# Substitutions in a minibinder for the sigma 54 modulation protein

The binder covers a face of beta strands, an adjoining loop and part of a helix, where charged side chains lie among small and aromatic ones. This surface belongs to the sigma 54 modulation protein / S30EA ribosomal protein of Alphaproteobacteria.

Target sequence: MQIQINTDHNIQGDDRVAEVCEQIVTDALAPISSRLTRVEVHIKDIRGPKGGEDIRATVEARPEGLRPYAAHHDATDIKVALRQAAKKLKQRLDAEFGKLASH

Starting binder, 91 residues: SLEELYEAEIDRIFWQYLPKAKDLFFKAKTPEELFEALEKVKAALEAKGYISPEEDVAEFKEAVENGDDRDDIFNDLLAVIYNAIEAKVRQ

All structures and effects on binding described here are computed by a prediction model, not measured in a laboratory. Each variant of the binder is compared with the parent sequence, the best design up to that point.

## W to R at position 15

Problem: Can arginine stand in for this tryptophan in helix 1?

Solution: Predicted affinity falls, and the parent sequence stays. W15 rests against the target's E40 and E60. Arginine could in principle pair with either acid, but the variant has no reliable pose to inspect.

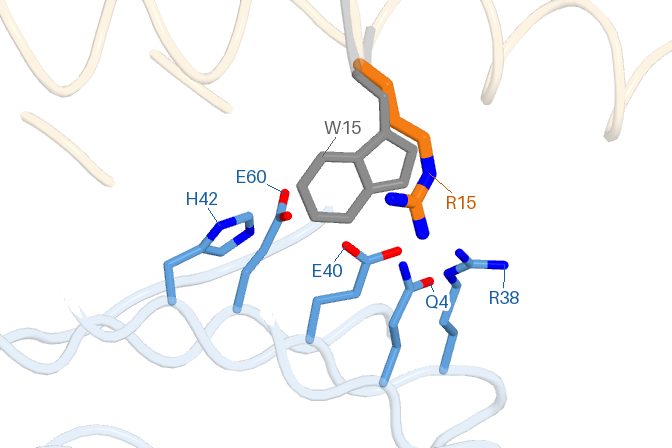
W to R at position 15, overlaid on the parent's pose, with the old side chain gray, the new orange, and target residues including E40 and E60 blue. The close-ups each come from a single predicted structure, whose polar contacts are dashed; the text counts only contacts that most of the models share.

## K to S at position 22

Problem: What happens when this helix 1 lysine shrinks to serine?

Solution: The prediction is about level, so K22 stays. Serine gives up the contact with target T58, which suggests that lysine gains little from it.

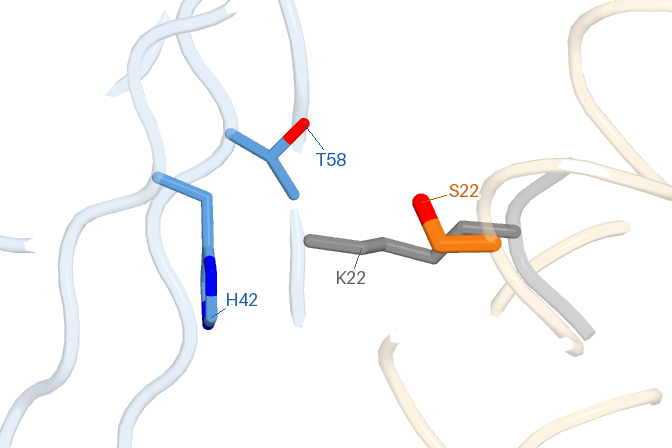
K to S at position 22, with target H42 and T58.

## K to F at position 22

Problem: How does an aromatic ring fare here?

Solution: Predicted affinity hardly moves, and the parent sequence stands. F22 touches target T58 as lysine does. Elsewhere, binder E7 settles against target R62, while binder L78 leaves target Y69.

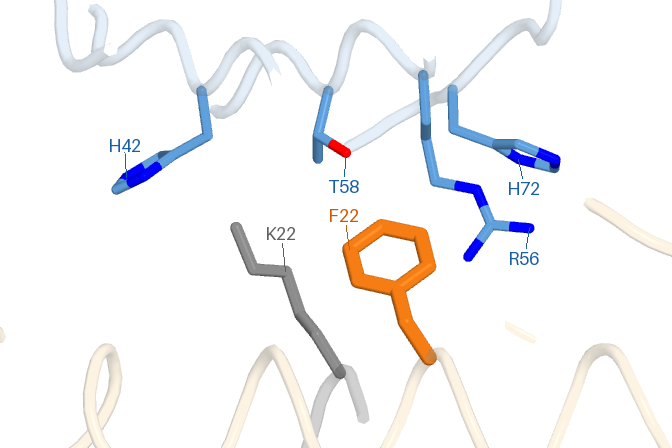
K to F at position 22, with target H42, R56, T58 and H72.

## F to L at position 74

Problem: What does leucine do in place of this helix 4 phenylalanine?

Solution: Predicted affinity rises sharply, and L74 joins the parent sequence. Both residues sit against target A70, so the contacts alone do not explain the gain. The smaller leucine may let the helix fit more comfortably against the strand.

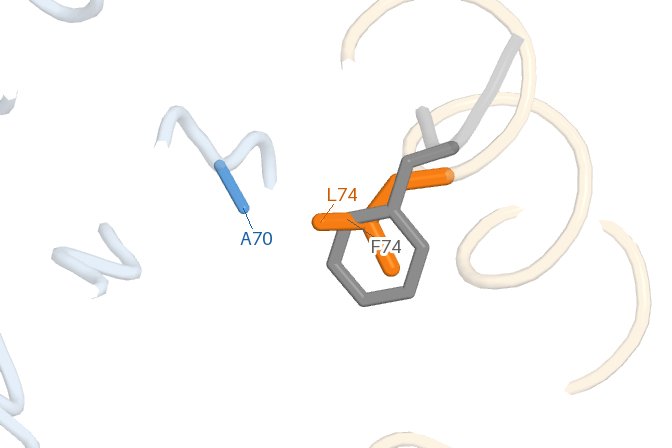
F to L at position 74, with target A70.

## E to Y at position 7, F to W at position 14

Problem: How does helix 1 respond to two larger, aromatic side chains?

Solution: The variant comes out far behind in the prediction and is dropped. Y7 trades a salt bridge with target R62 for packing and a backbone hydrogen bond at target G65. W14 keeps the contact with target P68, but binder W15 and L78 lose some packing. Either substitution could be responsible.

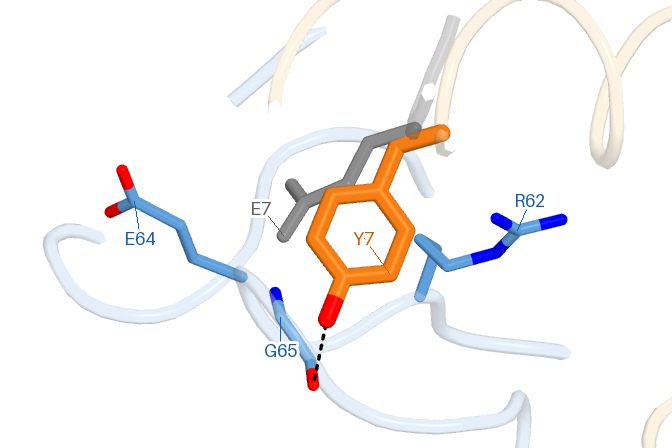
E to Y at position 7, with target R62, E64 and G65.

## W to R at position 15

Problem: With L74 in place, what does this arginine do?

Solution: Predicted affinity falls, so W15 stays. Tryptophan covers target R38, E40 and E60, whereas arginine lies against R38 alone, and the pose shifts. Repulsion between the positive charges, with no salt bridge from R15 to offset it, may contribute.

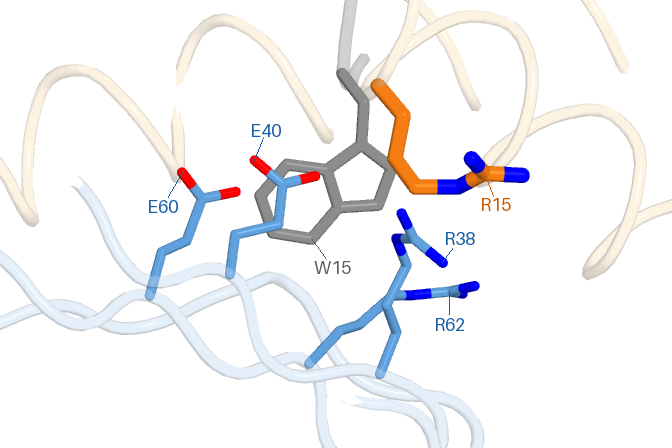
W to R at position 15, with target R38, E40, E60 and R62.

## F to D at position 14, D to L at position 23

Problem: What if helix 1 gains one aspartate and gives up another?

Solution: Predicted affinity falls steeply, and neither is kept. D14 loses the ring's contact with target P68 and brings negative charge near target E40. L23 touches target K44 but cannot keep the salt bridge. The pose shifts, and the two effects cannot be separated.

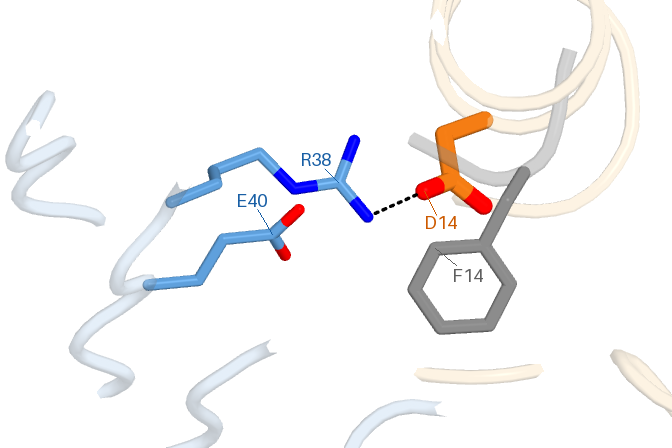
F to D at position 14, with the parent overlaid on the new pose, near target R38 and E40.

## L to Y at position 74, N to W at position 75

Problem: What follows from neighboring aromatic rings in helix 4?

Solution: The pair lands far behind in the prediction and is discarded. In the parent sequence, L74 meets target A70, and N75 hydrogen bonds to target R67 and the A70 backbone. The variant cannot be placed with confidence, so crowding by either ring is only a guess.

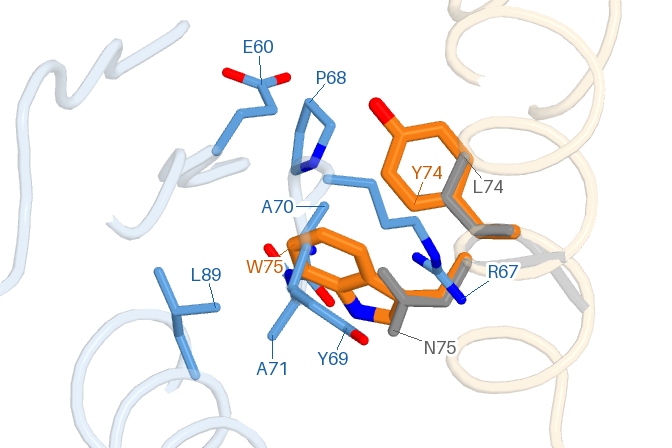
L to Y at position 74 and N to W at position 75, overlaid on the parent's pose, near target R67, Y69 and A70.

## F to E at position 26, A to D at position 79

Problem: How do added acids in helices 1 and 4 fare?

Solution: There is a large fall in predicted affinity, so the parent sequence stays. F26 lies against target R56 and H72, and A79 against target R67. Despite those nearby arginines, the acidic variant finds no dependable pose.

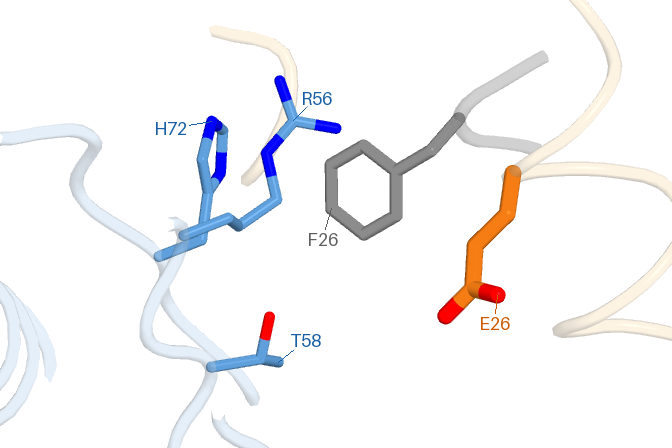
F to E at position 26, with target R56, T58 and H72.

## F to D at position 26

Problem: What does an acid do at this position alone?

Solution: It comes out far behind in the prediction, and F26 is retained. D26 only grazes target K44 and R56, and binder R70 now sits near the like-charged R56. Losing the broad ring against target R56 and H72 probably matters.

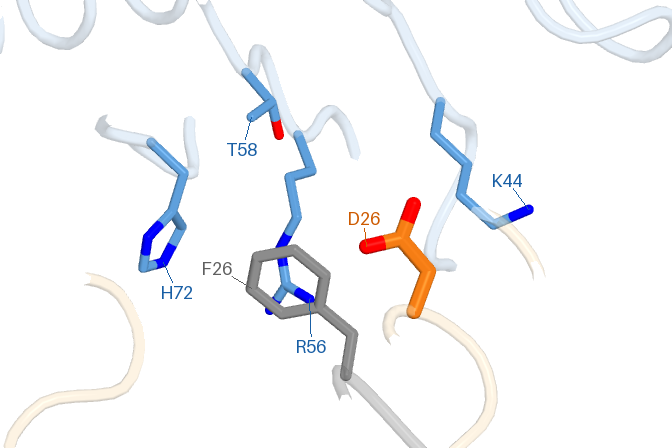
F to D at position 26, with target K44, R56, T58 and H72.

## F to I at position 26

Problem: Can hydrophobic isoleucine take the ring's place?

Solution: Predicted affinity falls heavily, so F26 stays. No trustworthy pose emerges. Together with the acidic variants, this suggests that target R56 and H72 favor a flat ring, beyond simple hydrophobicity.

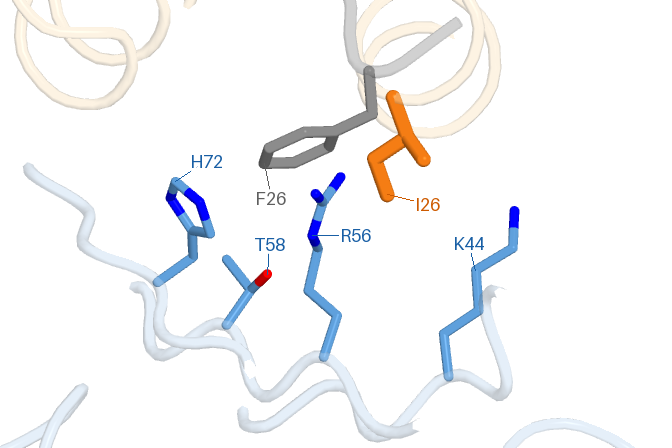
F to I at position 26, with target K44, R56, T58 and H72.

## K to L at position 22

Problem: How does leucine compare with this helix 1 lysine?

Solution: Leucine comes out ahead in the prediction and is carried forward. In the parent sequence, K22 now makes a hydrogen bond to target H42 and a salt bridge to target E60. L22 instead nestles against target H42 and T58. Its size may suit them better than serine or phenylalanine, although those variants lack L74.

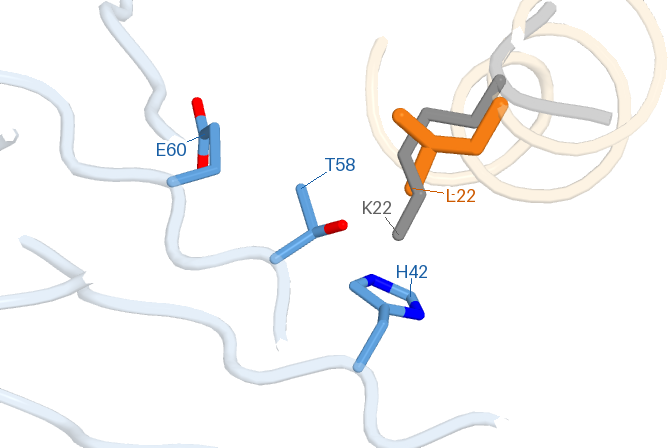
K to L at position 22, with target H42, T58 and E60.

## S to P at position 52

Problem: Does proline in a binder loop make a difference?

Solution: Predicted affinity holds steady, and S52 stays. Proline can stiffen a loop, but neither residue has a lasting contact with the target.

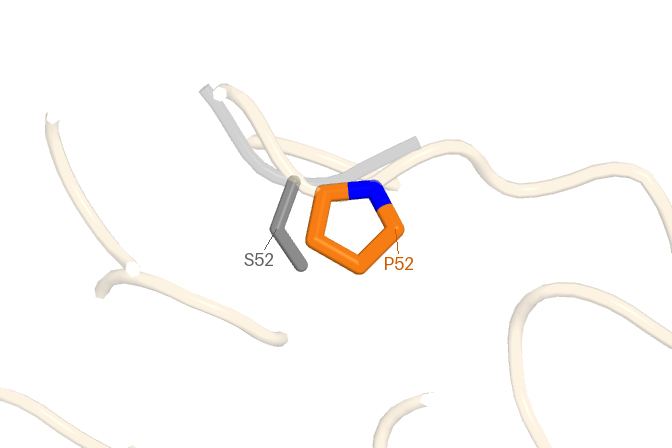
S to P at position 52, with no target residue near enough to draw.

## W to R at position 15, E to S at position 86

Problem: What happens when arginine in helix 1 comes with serine in helix 4?

Solution: Predicted affinity rises, and both enter the parent sequence. Like tryptophan, R15 lies against target R38 and E40. Despite the like charge of R38, it adds a salt bridge to E40 and a hydrogen bond to target Q4, while binder D11 pairs with R38. Position 86 makes no steady contact before or after. Since arginine loses in earlier variants, L22 or the lost charge at 86 may matter, and neither substitution earns sole credit.

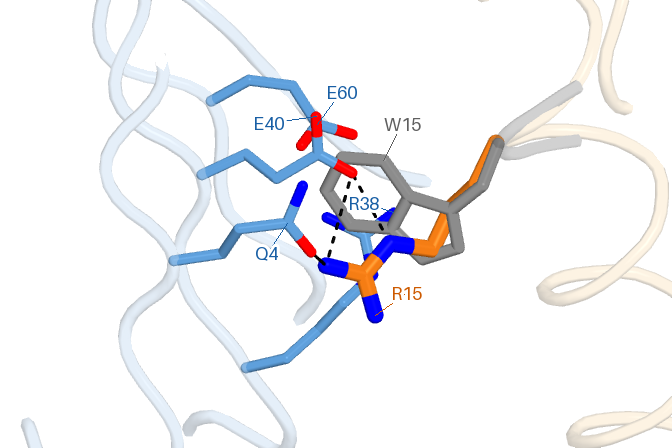
W to R at position 15, with target Q4, R38, E40 and E60.

## L to M at position 74

Problem: How does flexible methionine compare in helix 4?

Solution: The two roughly tie in the prediction, so L74 stays. M74 reaches beyond target A70 to T58 and A71, showing that extra contacts need not raise predicted affinity.

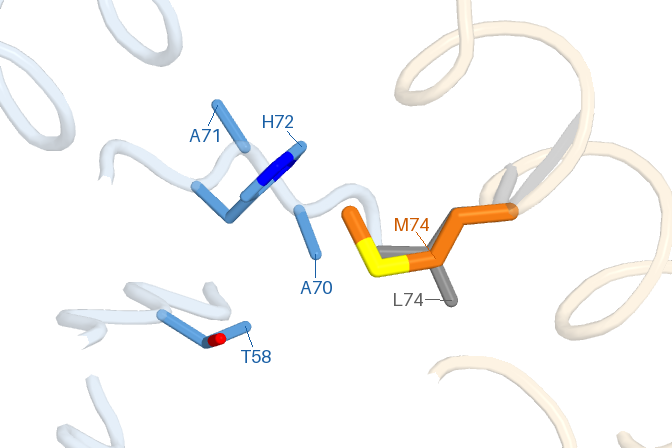
L to M at position 74, with target T58, A70, A71 and H72.

## K to D at position 29

Problem: What does reversing this loop charge do?

Solution: Predicted affinity is essentially unchanged, and K29 remains. Aspartate removes a positive charge near target R56 but finds no steady partner. Losses elsewhere, including binder E7's salt bridge to target R62, may cancel any benefit.

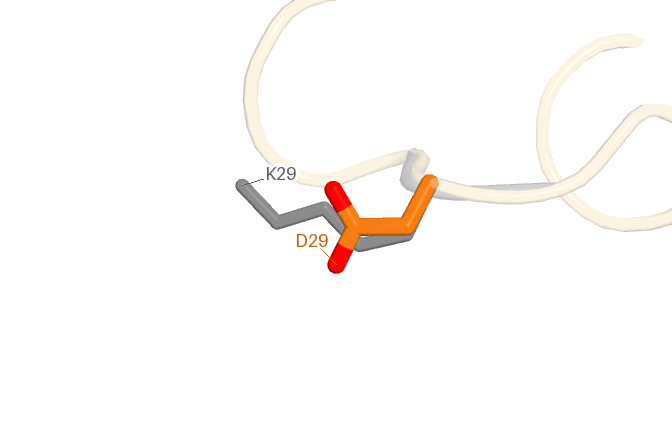
K to D at position 29, with no target residue near enough to draw.

## N to D at position 75

Problem: What if this helix 4 amide becomes an acid?

Solution: The variant comes out behind in the prediction, so N75 stays. D75 keeps the hydrogen bonds to target R67 and A70 and adds a salt bridge to target R92, so its contacts do not explain the loss. Partly burying a charge may cost more than the bridge returns.

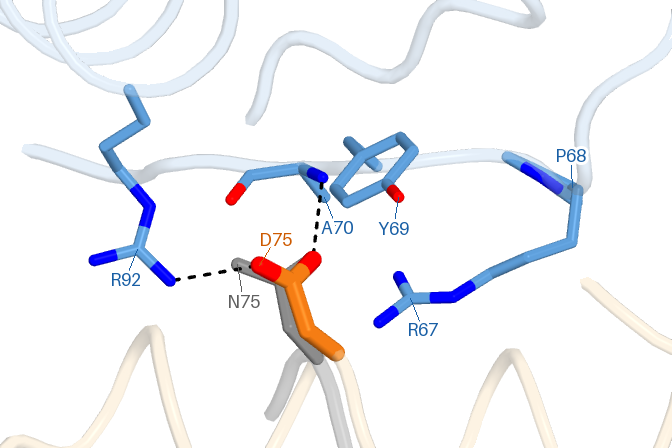
N to D at position 75, with target R67, Y69, A70 and R92.

## E to K at position 46

Problem: Does a charge reversal in helix 2 matter?

Solution: The prediction barely changes, and E46 is kept. Neither side chain steadily touches the target, which probably explains the indifference.

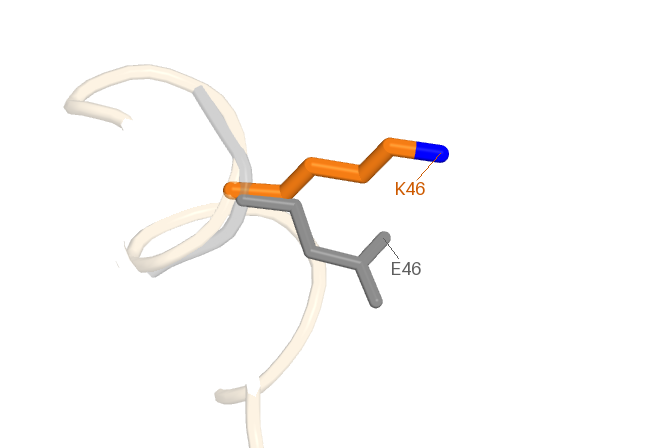
E to K at position 46, with no target residue near enough to draw.

## What this target wants from a binder

The best design comes out far ahead of the start in the prediction, with a confidently modelled interface. It carries W to R at position 15, K to L at position 22, F to L at position 74 and E to S at position 86.

Final sequence: SLEELYEAEIDRIFRQYLPKALDLFFKAKTPEELFEALEKVKAALEAKGYISPEEDVAEFKEAVENGDDRDDILNDLLAVIYNAISAKVRQ

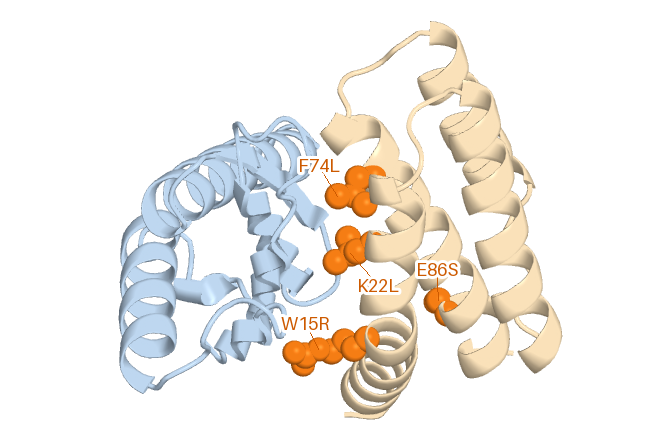
The final complex, with the target pale blue, the binder pale orange and the substituted side chains as orange spheres.

Binder helices 1 and 4 carry the interface. In helix 1, the predictions favor phenylalanine at 26 against target R56 and H72, and leucine at 22 against target H42 and T58. Arginine at 15 is favored only in the company of L22 and S86. Keeping F14 against target P68, and acids at 7 and 23 opposite target R62 and K44, looks useful, though that evidence comes from paired substitutions.

In helix 4, the predictions favor leucine or methionine at 74 against target A70, and neutral asparagine at 75 for its hydrogen bonds. They disfavor acids or isoleucine at 26, aromatic bulk at 74 and aspartate at 75. On this surface, a nearby target arginine is not reason enough to give the binder an acid.